Student: The target is a transcriptional regulator with an XRE-family HTH domain, from Eubacteriales, possibly just one domain of it: MNVGDKIKSLRETAGMSKGKLALEAGVSAAYIGQLESKNKQPTVDTLSRICQALGITLSEFFASDHPPELPPEVRRVCEKVQKLPPDKLRILNDVLDTWVKSE

The starting minibinder, our first template, is: SREETMEKITKVLYWMYLYAKRIEELSSKLIDEGDTSVIIMLARVIRNFKSSLKNLAKLLKQLQKDVERENN

Backbone model:
Amino acid sequence: MNVGDKIKSLRETAGMSKGKLALEAGVSAAYIGQLESKNKQPTVDTLSRICQALGITLSEFFASDHPPELPPEVRRVCEKVQKLPPDKLRILNDVLDTWVKSE
Amino acid sequence: SREETMEKITKVLYWMYLYAKRIEELSSKLIDEGDTSVIIMLARVIRNFKSSLKNLAKLLKQLQKDVERENN
């Protein structure tokens, strides 16, 4: 388990820039970059602040790498998406674009 | 590749599920217990859920491209 890779993965999943995460965690953007590039290891206090900025607990951070048992609801959706043929995926994306584009 | 895109979609769906559960939990603390200290965290989790939805939409478009390349 690499802490820097998990920080990057969680930040990208949450749609946050390094600068936004740094601002909310009370550290510099350069420091976030050093953590993600494996040049530094965070203290427990710093990691806790990063987790708070990401909207998760420290426990969830360590559990988030790869849950071996996905919630059944998530697994079923993933399996359906994986099997969609190209024409169905195009229709799905067209619907999503229509319904969310005003933002 | 298709497999890499599905890994990213799976992670995004999993975290959206967790954010939804946390929104419910924090909303209950605010509404049912009057705990206003959770307002900042609630706003962060809602923002993260919304950003993850936009990320999911982007990944679904990437999946469409990956599948079309594999069939051509």

Tutor: All structures and binding effects here are inferred by computation rather than observed.

Student: The first mutant combines R44F, S52Q and L60K. Binder Arg44 pairs with target Glu24, and Arg44, Ser52 and the Leu60 backbone hydrogen-bond to target Gln52, Thr13 and Asn93, respectively. Does it lose predicted affinity?

Tutor: Yes, a large loss is predicted, and the binder cannot be placed reliably. Phenylalanine cannot form Arg44's salt bridge, which may matter, but any of the three mutations could be responsible.

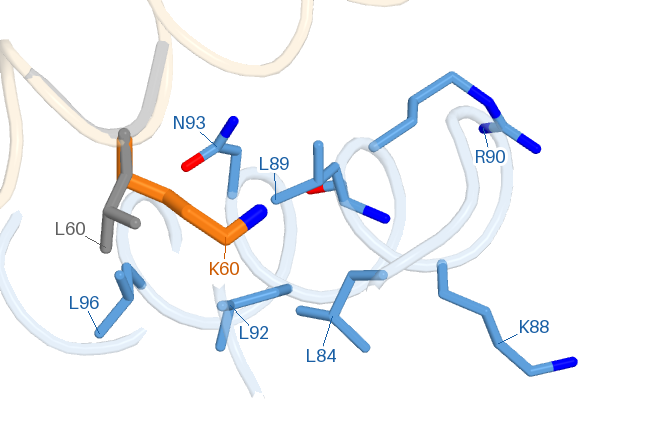
L60K laid onto the template's pose near target Leu89, Leu92 and Asn93, with the old side chain gray, the new one orange and target residues blue. The close-ups each come from a single predicted structure, whose polar contacts are dashed; the description keeps to bonds found in a majority of the models.

Student: Next come R2E, W15F and L60D. Besides Leu60's bond, Arg2 hydrogen-bonds to the backbone of target Gln82, and Trp15 lies against target Leu10, Thr13, Ile56 and Ser64. Is this mutant expected to bind less well than the template?

Tutor: Yes, weaker binding is predicted, with no dependable pose. A smaller ring may underfill Trp15's site, though the two new acids are also suspects.

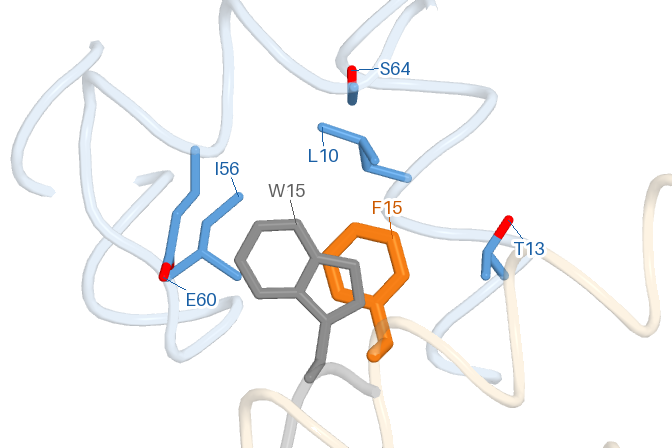
W15F beside target Leu10, Thr13 and Ile56.

Student: Leu13 rests against target Val77. Is L13F deleterious?

Tutor: No, it is predicted to be neutral. The ring reaches target Cys78 and Val81 as well, so this greasy patch apparently has room for more bulk without rewarding it.

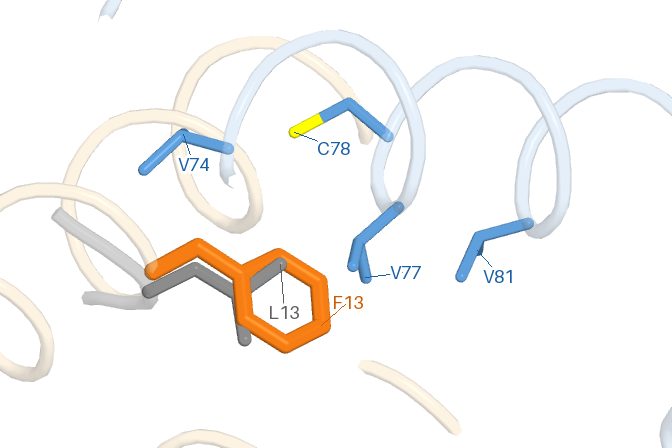
L13F with target Val77, Cys78 and Val81.

Student: Tyr17 contacts target Pro71 and Val74, and Leu63 contacts target Leu89. Would Y17W with L63A be worth keeping?

Tutor: No, predicted binding declines and the pose becomes uncertain. Tryptophan may fit poorly, or alanine may be too short to cover Leu89; this mutant cannot separate the two.

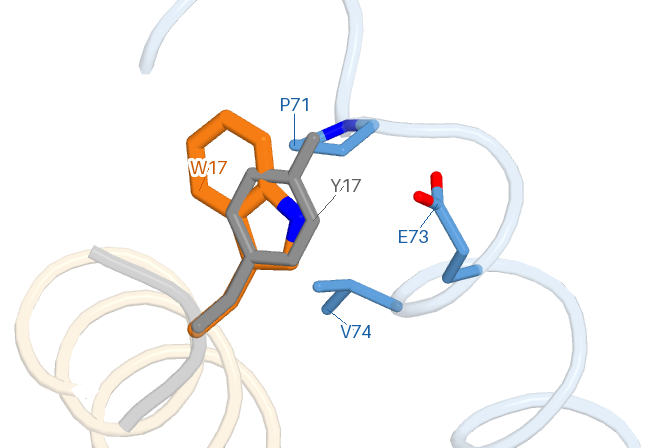
Y17W near target Pro71 and Val74.

Student: Arg47 pairs with target Glu24, contacts Met16 and bonds to Ala53's backbone, but sits near the target's positive Lys20. Binder Gln64 meets target Leu89 and Arg90 and hydrogen-bonds to Asn93. Does R47M with Q64E lose modelled affinity?

Tutor: No, predicted affinity is preserved. Met47 only grazes Lys20, giving up attraction and repulsion alike. Glu64 keeps glutamine's contacts and adds a salt bridge to Arg90. Gains and losses may cancel, and we keep the template.

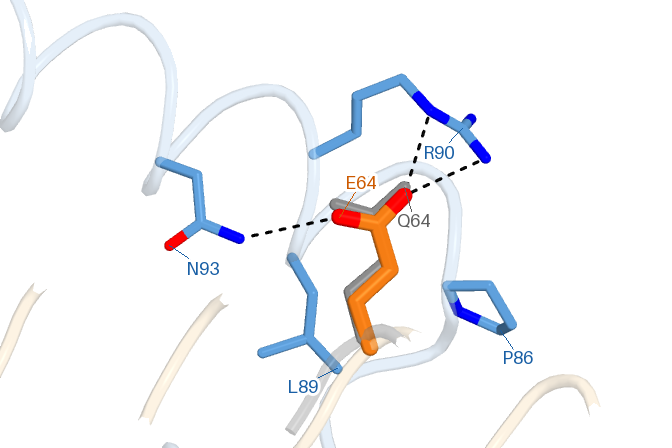
Q64E among target Leu89, Arg90 and Asn93.

Student: Tyr14 lies against target Pro67 and Pro71. Is Y14G expected to bind less well?

Tutor: Yes, weaker binding is predicted, and no trustworthy pose emerges. Aromatic rings stack well on prolines, so removing the ring probably costs that packing. Glycine also tends to destabilize helices.

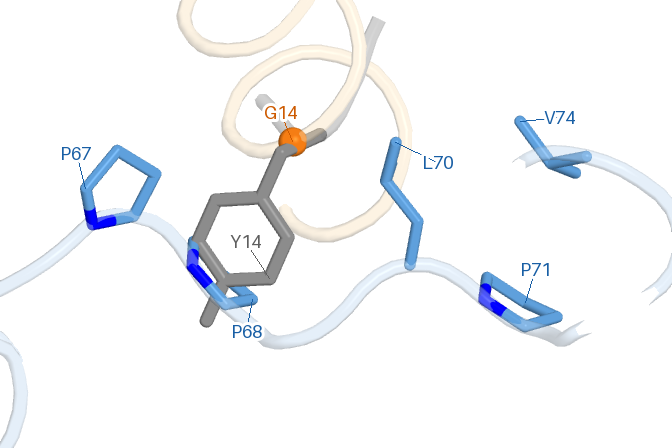
Y14G beside target Pro67 and Pro71.

Student: Glu68 only brushes target Pro86. Is E68M harmful?

Tutor: No, it is neutral in the prediction. Methionine settles against Pro86, and binder Ala57 meets target Leu96, but a contact so near the binder's end may be too exposed to count.

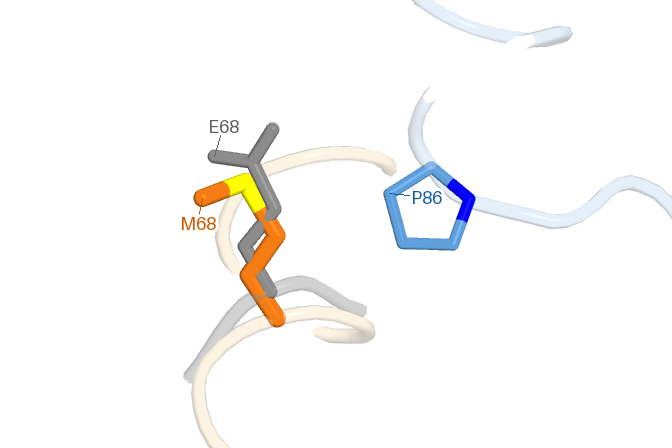
E68M next to target Pro86.

Student: Val45 sits against target Gly55. Would V45H be worth adopting?

Tutor: Not especially; computed binding barely changes. Histidine keeps the contact and adds a hydrogen bond to Gly55's backbone, which perhaps only replaces one to water.

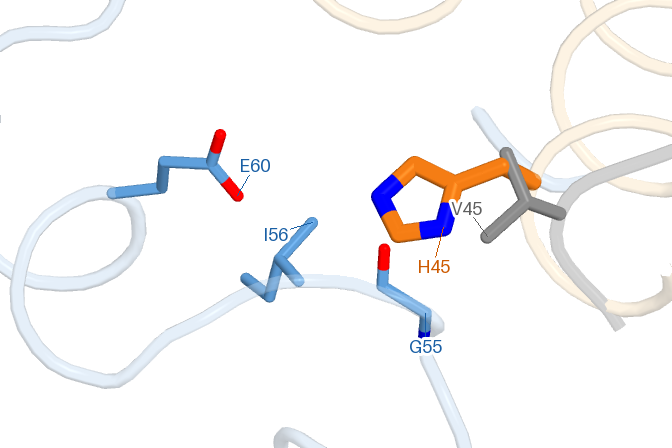
V45H with target Gly55, Ile56 and Glu60.

Student: Now Y19R with K50R. Tyr19 skims target Ala14, Leu54 and Ile56, while Lys50 has no lasting partner. Does this mutant lose computed affinity?

Tutor: No, it gains predicted affinity and becomes the template. Arg19 forms a salt bridge with target Glu60 and hydrogen-bonds to the backbone of target Gly55. Arg50 still finds no steady partner, so Arg19, long and positive, is the likelier cause, though it is not isolated.

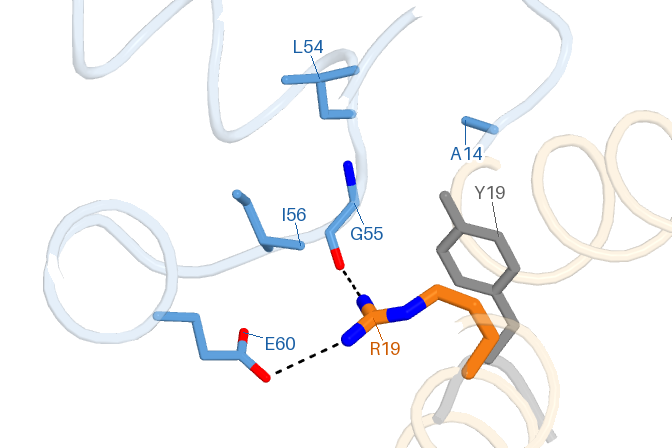
Y19R near target Gly55, Ile56 and Glu60.

Student: What about M6L, R50N and N55Q? Met6 touches target Val81 and Gln82, and Arg50 touches nothing consistently. Asn55 bonds to the backbones of target Glu12 and Thr13 and contacts Gly15. Is poorer binding expected?

Tutor: Yes, poorer binding is predicted, without a convincing pose. Branched leucine may fit less well than flexible methionine, or the longer glutamine may misplace its amide, but the blame cannot be assigned.

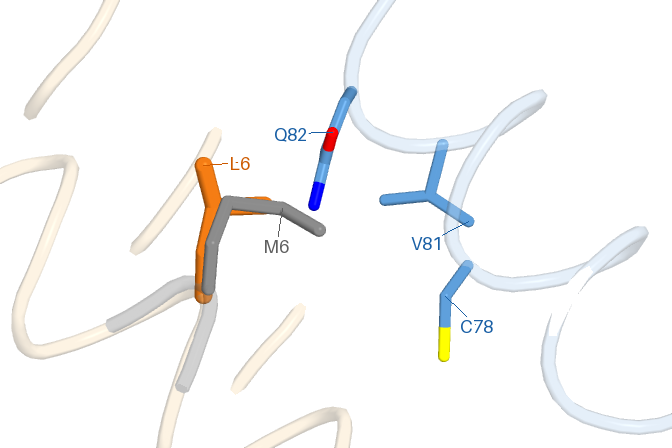
M6L facing target Cys78, Val81 and Gln82.

Student: Arg19 holds target Glu60 and the Gly55 backbone. Is R19F deleterious?

Tutor: Yes, it is predicted to be. Phenylalanine loses both interactions and makes only glancing contact with target Ala14, Leu54 and Ile56, as tyrosine did. This single change supports the idea that the site prefers a charged hydrogen-bond donor to a ring.

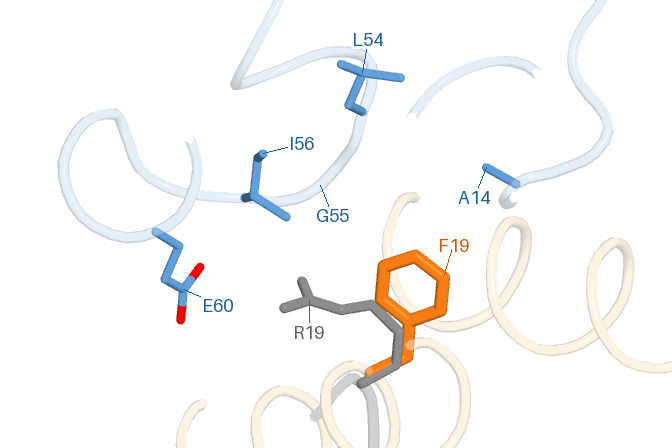
R19F near target Leu54, Gly55 and Glu60.

Student: Gln64 still contacts target Leu89, Arg90 and Asn93. Would Q64P be worth keeping?

Tutor: No, modelled binding declines. Proline touches target Pro86 and Leu89 but loses Arg90 and the hydrogen bond to Asn93. It probably also strains the binder's second helix.

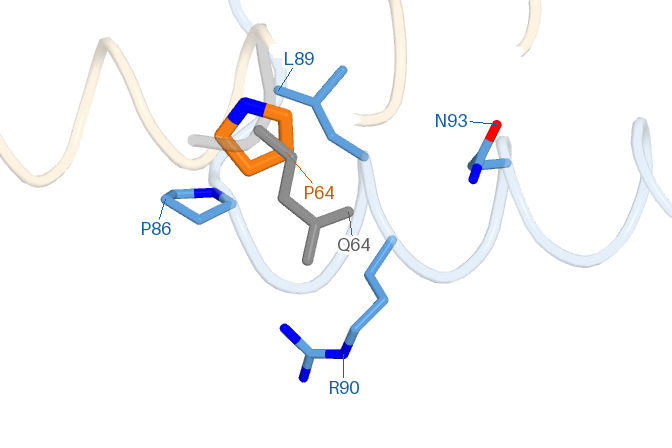
Q64P with target Pro86, Leu89 and Asn93.

Student: Asn48 hydrogen-bonds to the backbones of target Ala53 and Leu54. Does N48F lose predicted affinity?

Tutor: No, it gains affinity in the prediction and is our new template. The ring nestles among target Leu10, Thr13, Ala14 and Ile56, and binder Trp15 gains contact with target Glu60 and a hydrogen bond to Asp65. Covering that largely nonpolar patch seems to outweigh the lost backbone bonds.

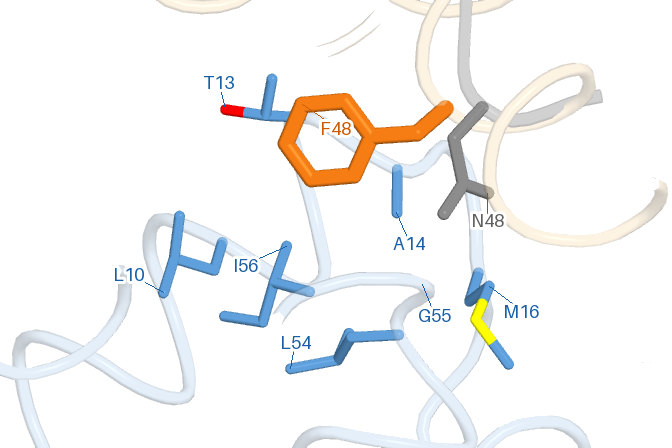
N48F among target Leu10, Thr13, Ala14 and Ile56.

Student: Next are E7D, E33K and N55I. Glu7 hardly reaches target His66, Glu33 has no stable contact, and Asn55 now only grazes target Glu12 and Thr13. Is this mutant expected to bind less well than the template?

Tutor: No; better binding is predicted, and all three carry forward. Asp7 hydrogen-bonds to His66, Ile55 leans on Thr13, and Lys33 remains unpartnered. The shorter acid may line up better, and isoleucine suits threonine's methyl group, but none earns the credit alone.

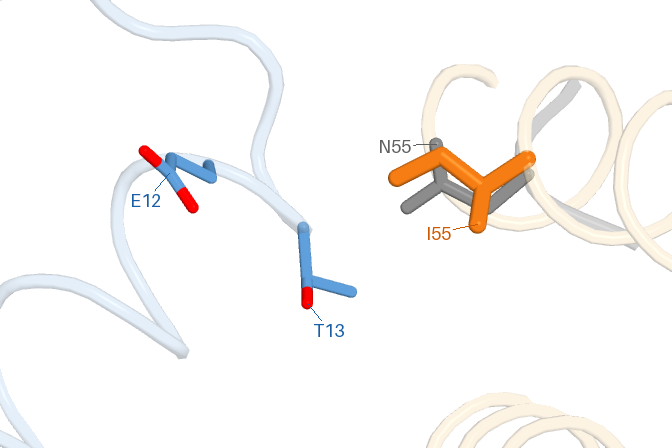
N55I beside target Glu12 and Thr13.

Student: Arg2 bonds to target Gln82's backbone, and Tyr17 contacts target Pro71 and Val74. Is R2K with Y17W deleterious?

Tutor: Yes, strongly so by prediction. Both new residues keep the old contacts, so those don't explain it. However, binder Arg19 loses its hold on target Gly55, Ile56 and Glu60. The larger ring may shift the first helix, although Y17W is never tested alone.

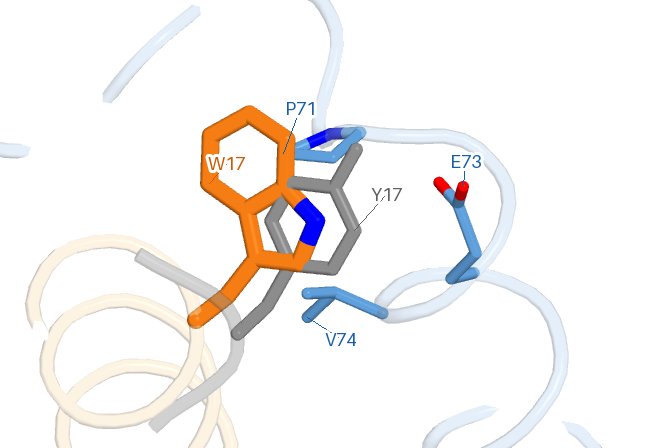
Y17W with target Pro71, Glu73 and Val74.

Student: Leu53 makes no persistent contact with the target. Would L53K be worth keeping?

Tutor: Yes, predicted binding improves, and this becomes the template. Lysine forms a salt bridge with Glu103, the target's last residue. That charge pairing plausibly explains the gain, even though binder Leu13 and Lys61 lose contact with target Val77 and Asn93, respectively.

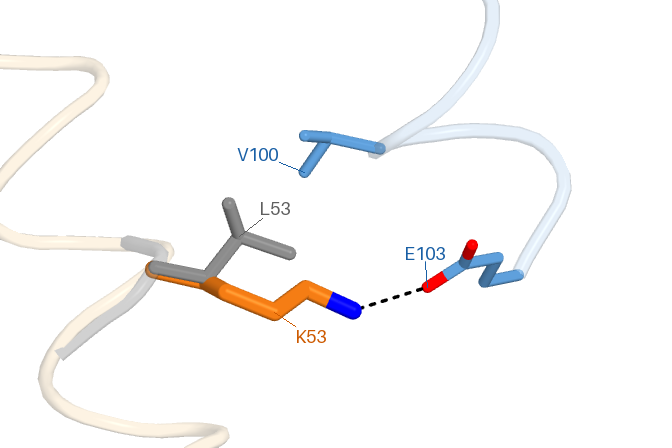
L53K near target Val100 and Glu103.

Student: Take Y17L, R47W and Q64H. Tyr17 covers target Pro71 and Val74, Arg47 pairs with target Glu24, and Gln64 bonds to target Asn93. Does this mutant lose modelled affinity?

Tutor: Yes, the predicted loss is large, and its placement is unreliable. Losing Arg47's charge was tolerated in the R47M and Q64E mutant, so tryptophan's bulk or either of the other mutations may matter more.

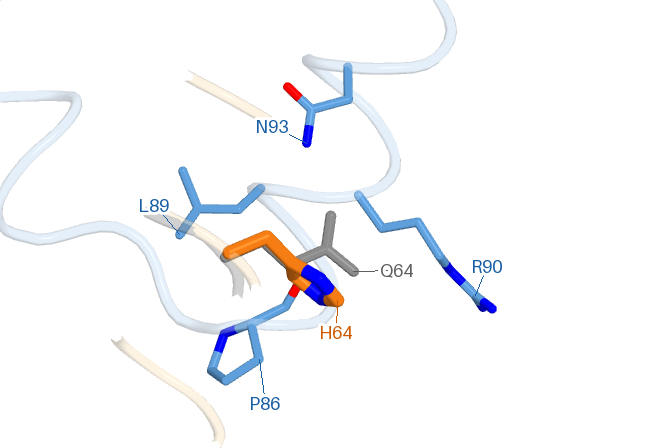
Q64H near target Leu89, Arg90 and Asn93.

Student: Leu63 rests on target Leu89. Is L63Y expected to bind less well?

Tutor: No, comparable binding is expected, so the template stands. Tyrosine also reaches target Val81, but binder Asp7 and Trp15 lose their hydrogen bonds to target His66 and Asp65, possibly offsetting the gain.

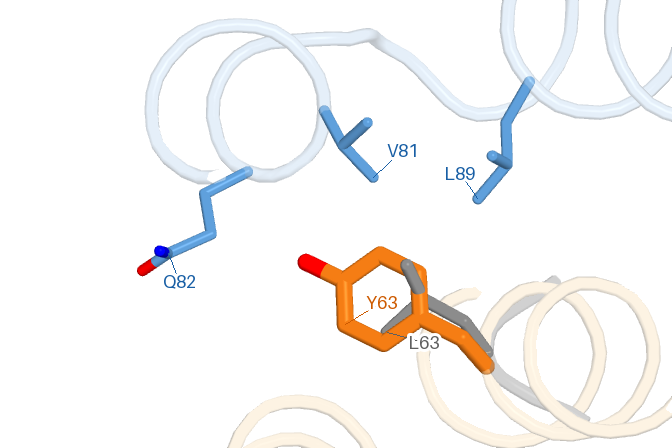
L63Y with target Val81 and Leu89.

Student: Tyr14 still lies against target Pro67 and Pro71. Is Y14R deleterious?

Tutor: Yes, severely in the prediction, with no credible pose. Neither glycine nor a long, charged side chain replaces tyrosine, which suggests that this proline-rich loop needs the ring.

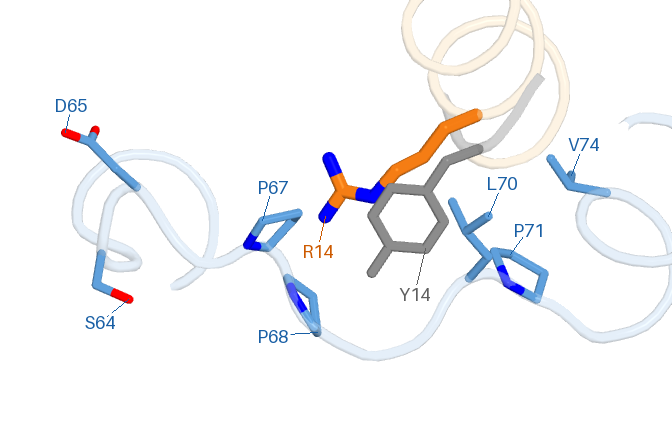
Y14R near target Asp65, Pro67 and Pro71.

Student: Which design is best overall?

Tutor: The template carrying E7D, Y19R, E33K, N48F, K50R, L53K and N55I. It is predicted to bind far better than the start, with a confidently modelled interface: SREETMDKITKVLYWMYLRAKRIEELSSKLIDKGDTSVIIMLARVIRFFRSSKKILAKLLKQLQKDVERENN

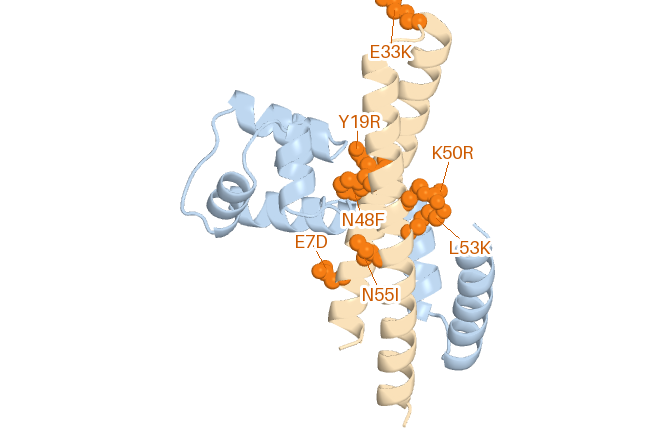
The final complex, with the target pale blue, the binder pale orange and side chains that differ from the start as orange spheres.

Student: So what does this target want from a binder?

Tutor: The predictions favor aromatic rings at two binder positions: Phe48 over target Leu10, Ala14 and Ile56, and Tyr14 against target Pro67 and Pro71. They favor positive side chains that reach the target's acids, with Arg19 at Glu60 and Lys53 at Glu103. Position 64 appears to suit glutamine, or perhaps glutamate, which can both bond to target Asn93.

Binder Met6, Trp15, Tyr17 and Arg44 also carry the modelled interface and look worth retaining, while Asp7 and Ile55 look helpful, but all of these were changed only alongside other mutations.

The predictions argue against glycine or arginine at binder position 14, phenylalanine at 19, proline at 64 and, less certainly, tryptophan at 17. Extra contacts at 13, 45, 63 and 68 bring little predicted benefit, so judge a new side chain by what it does to the whole interface.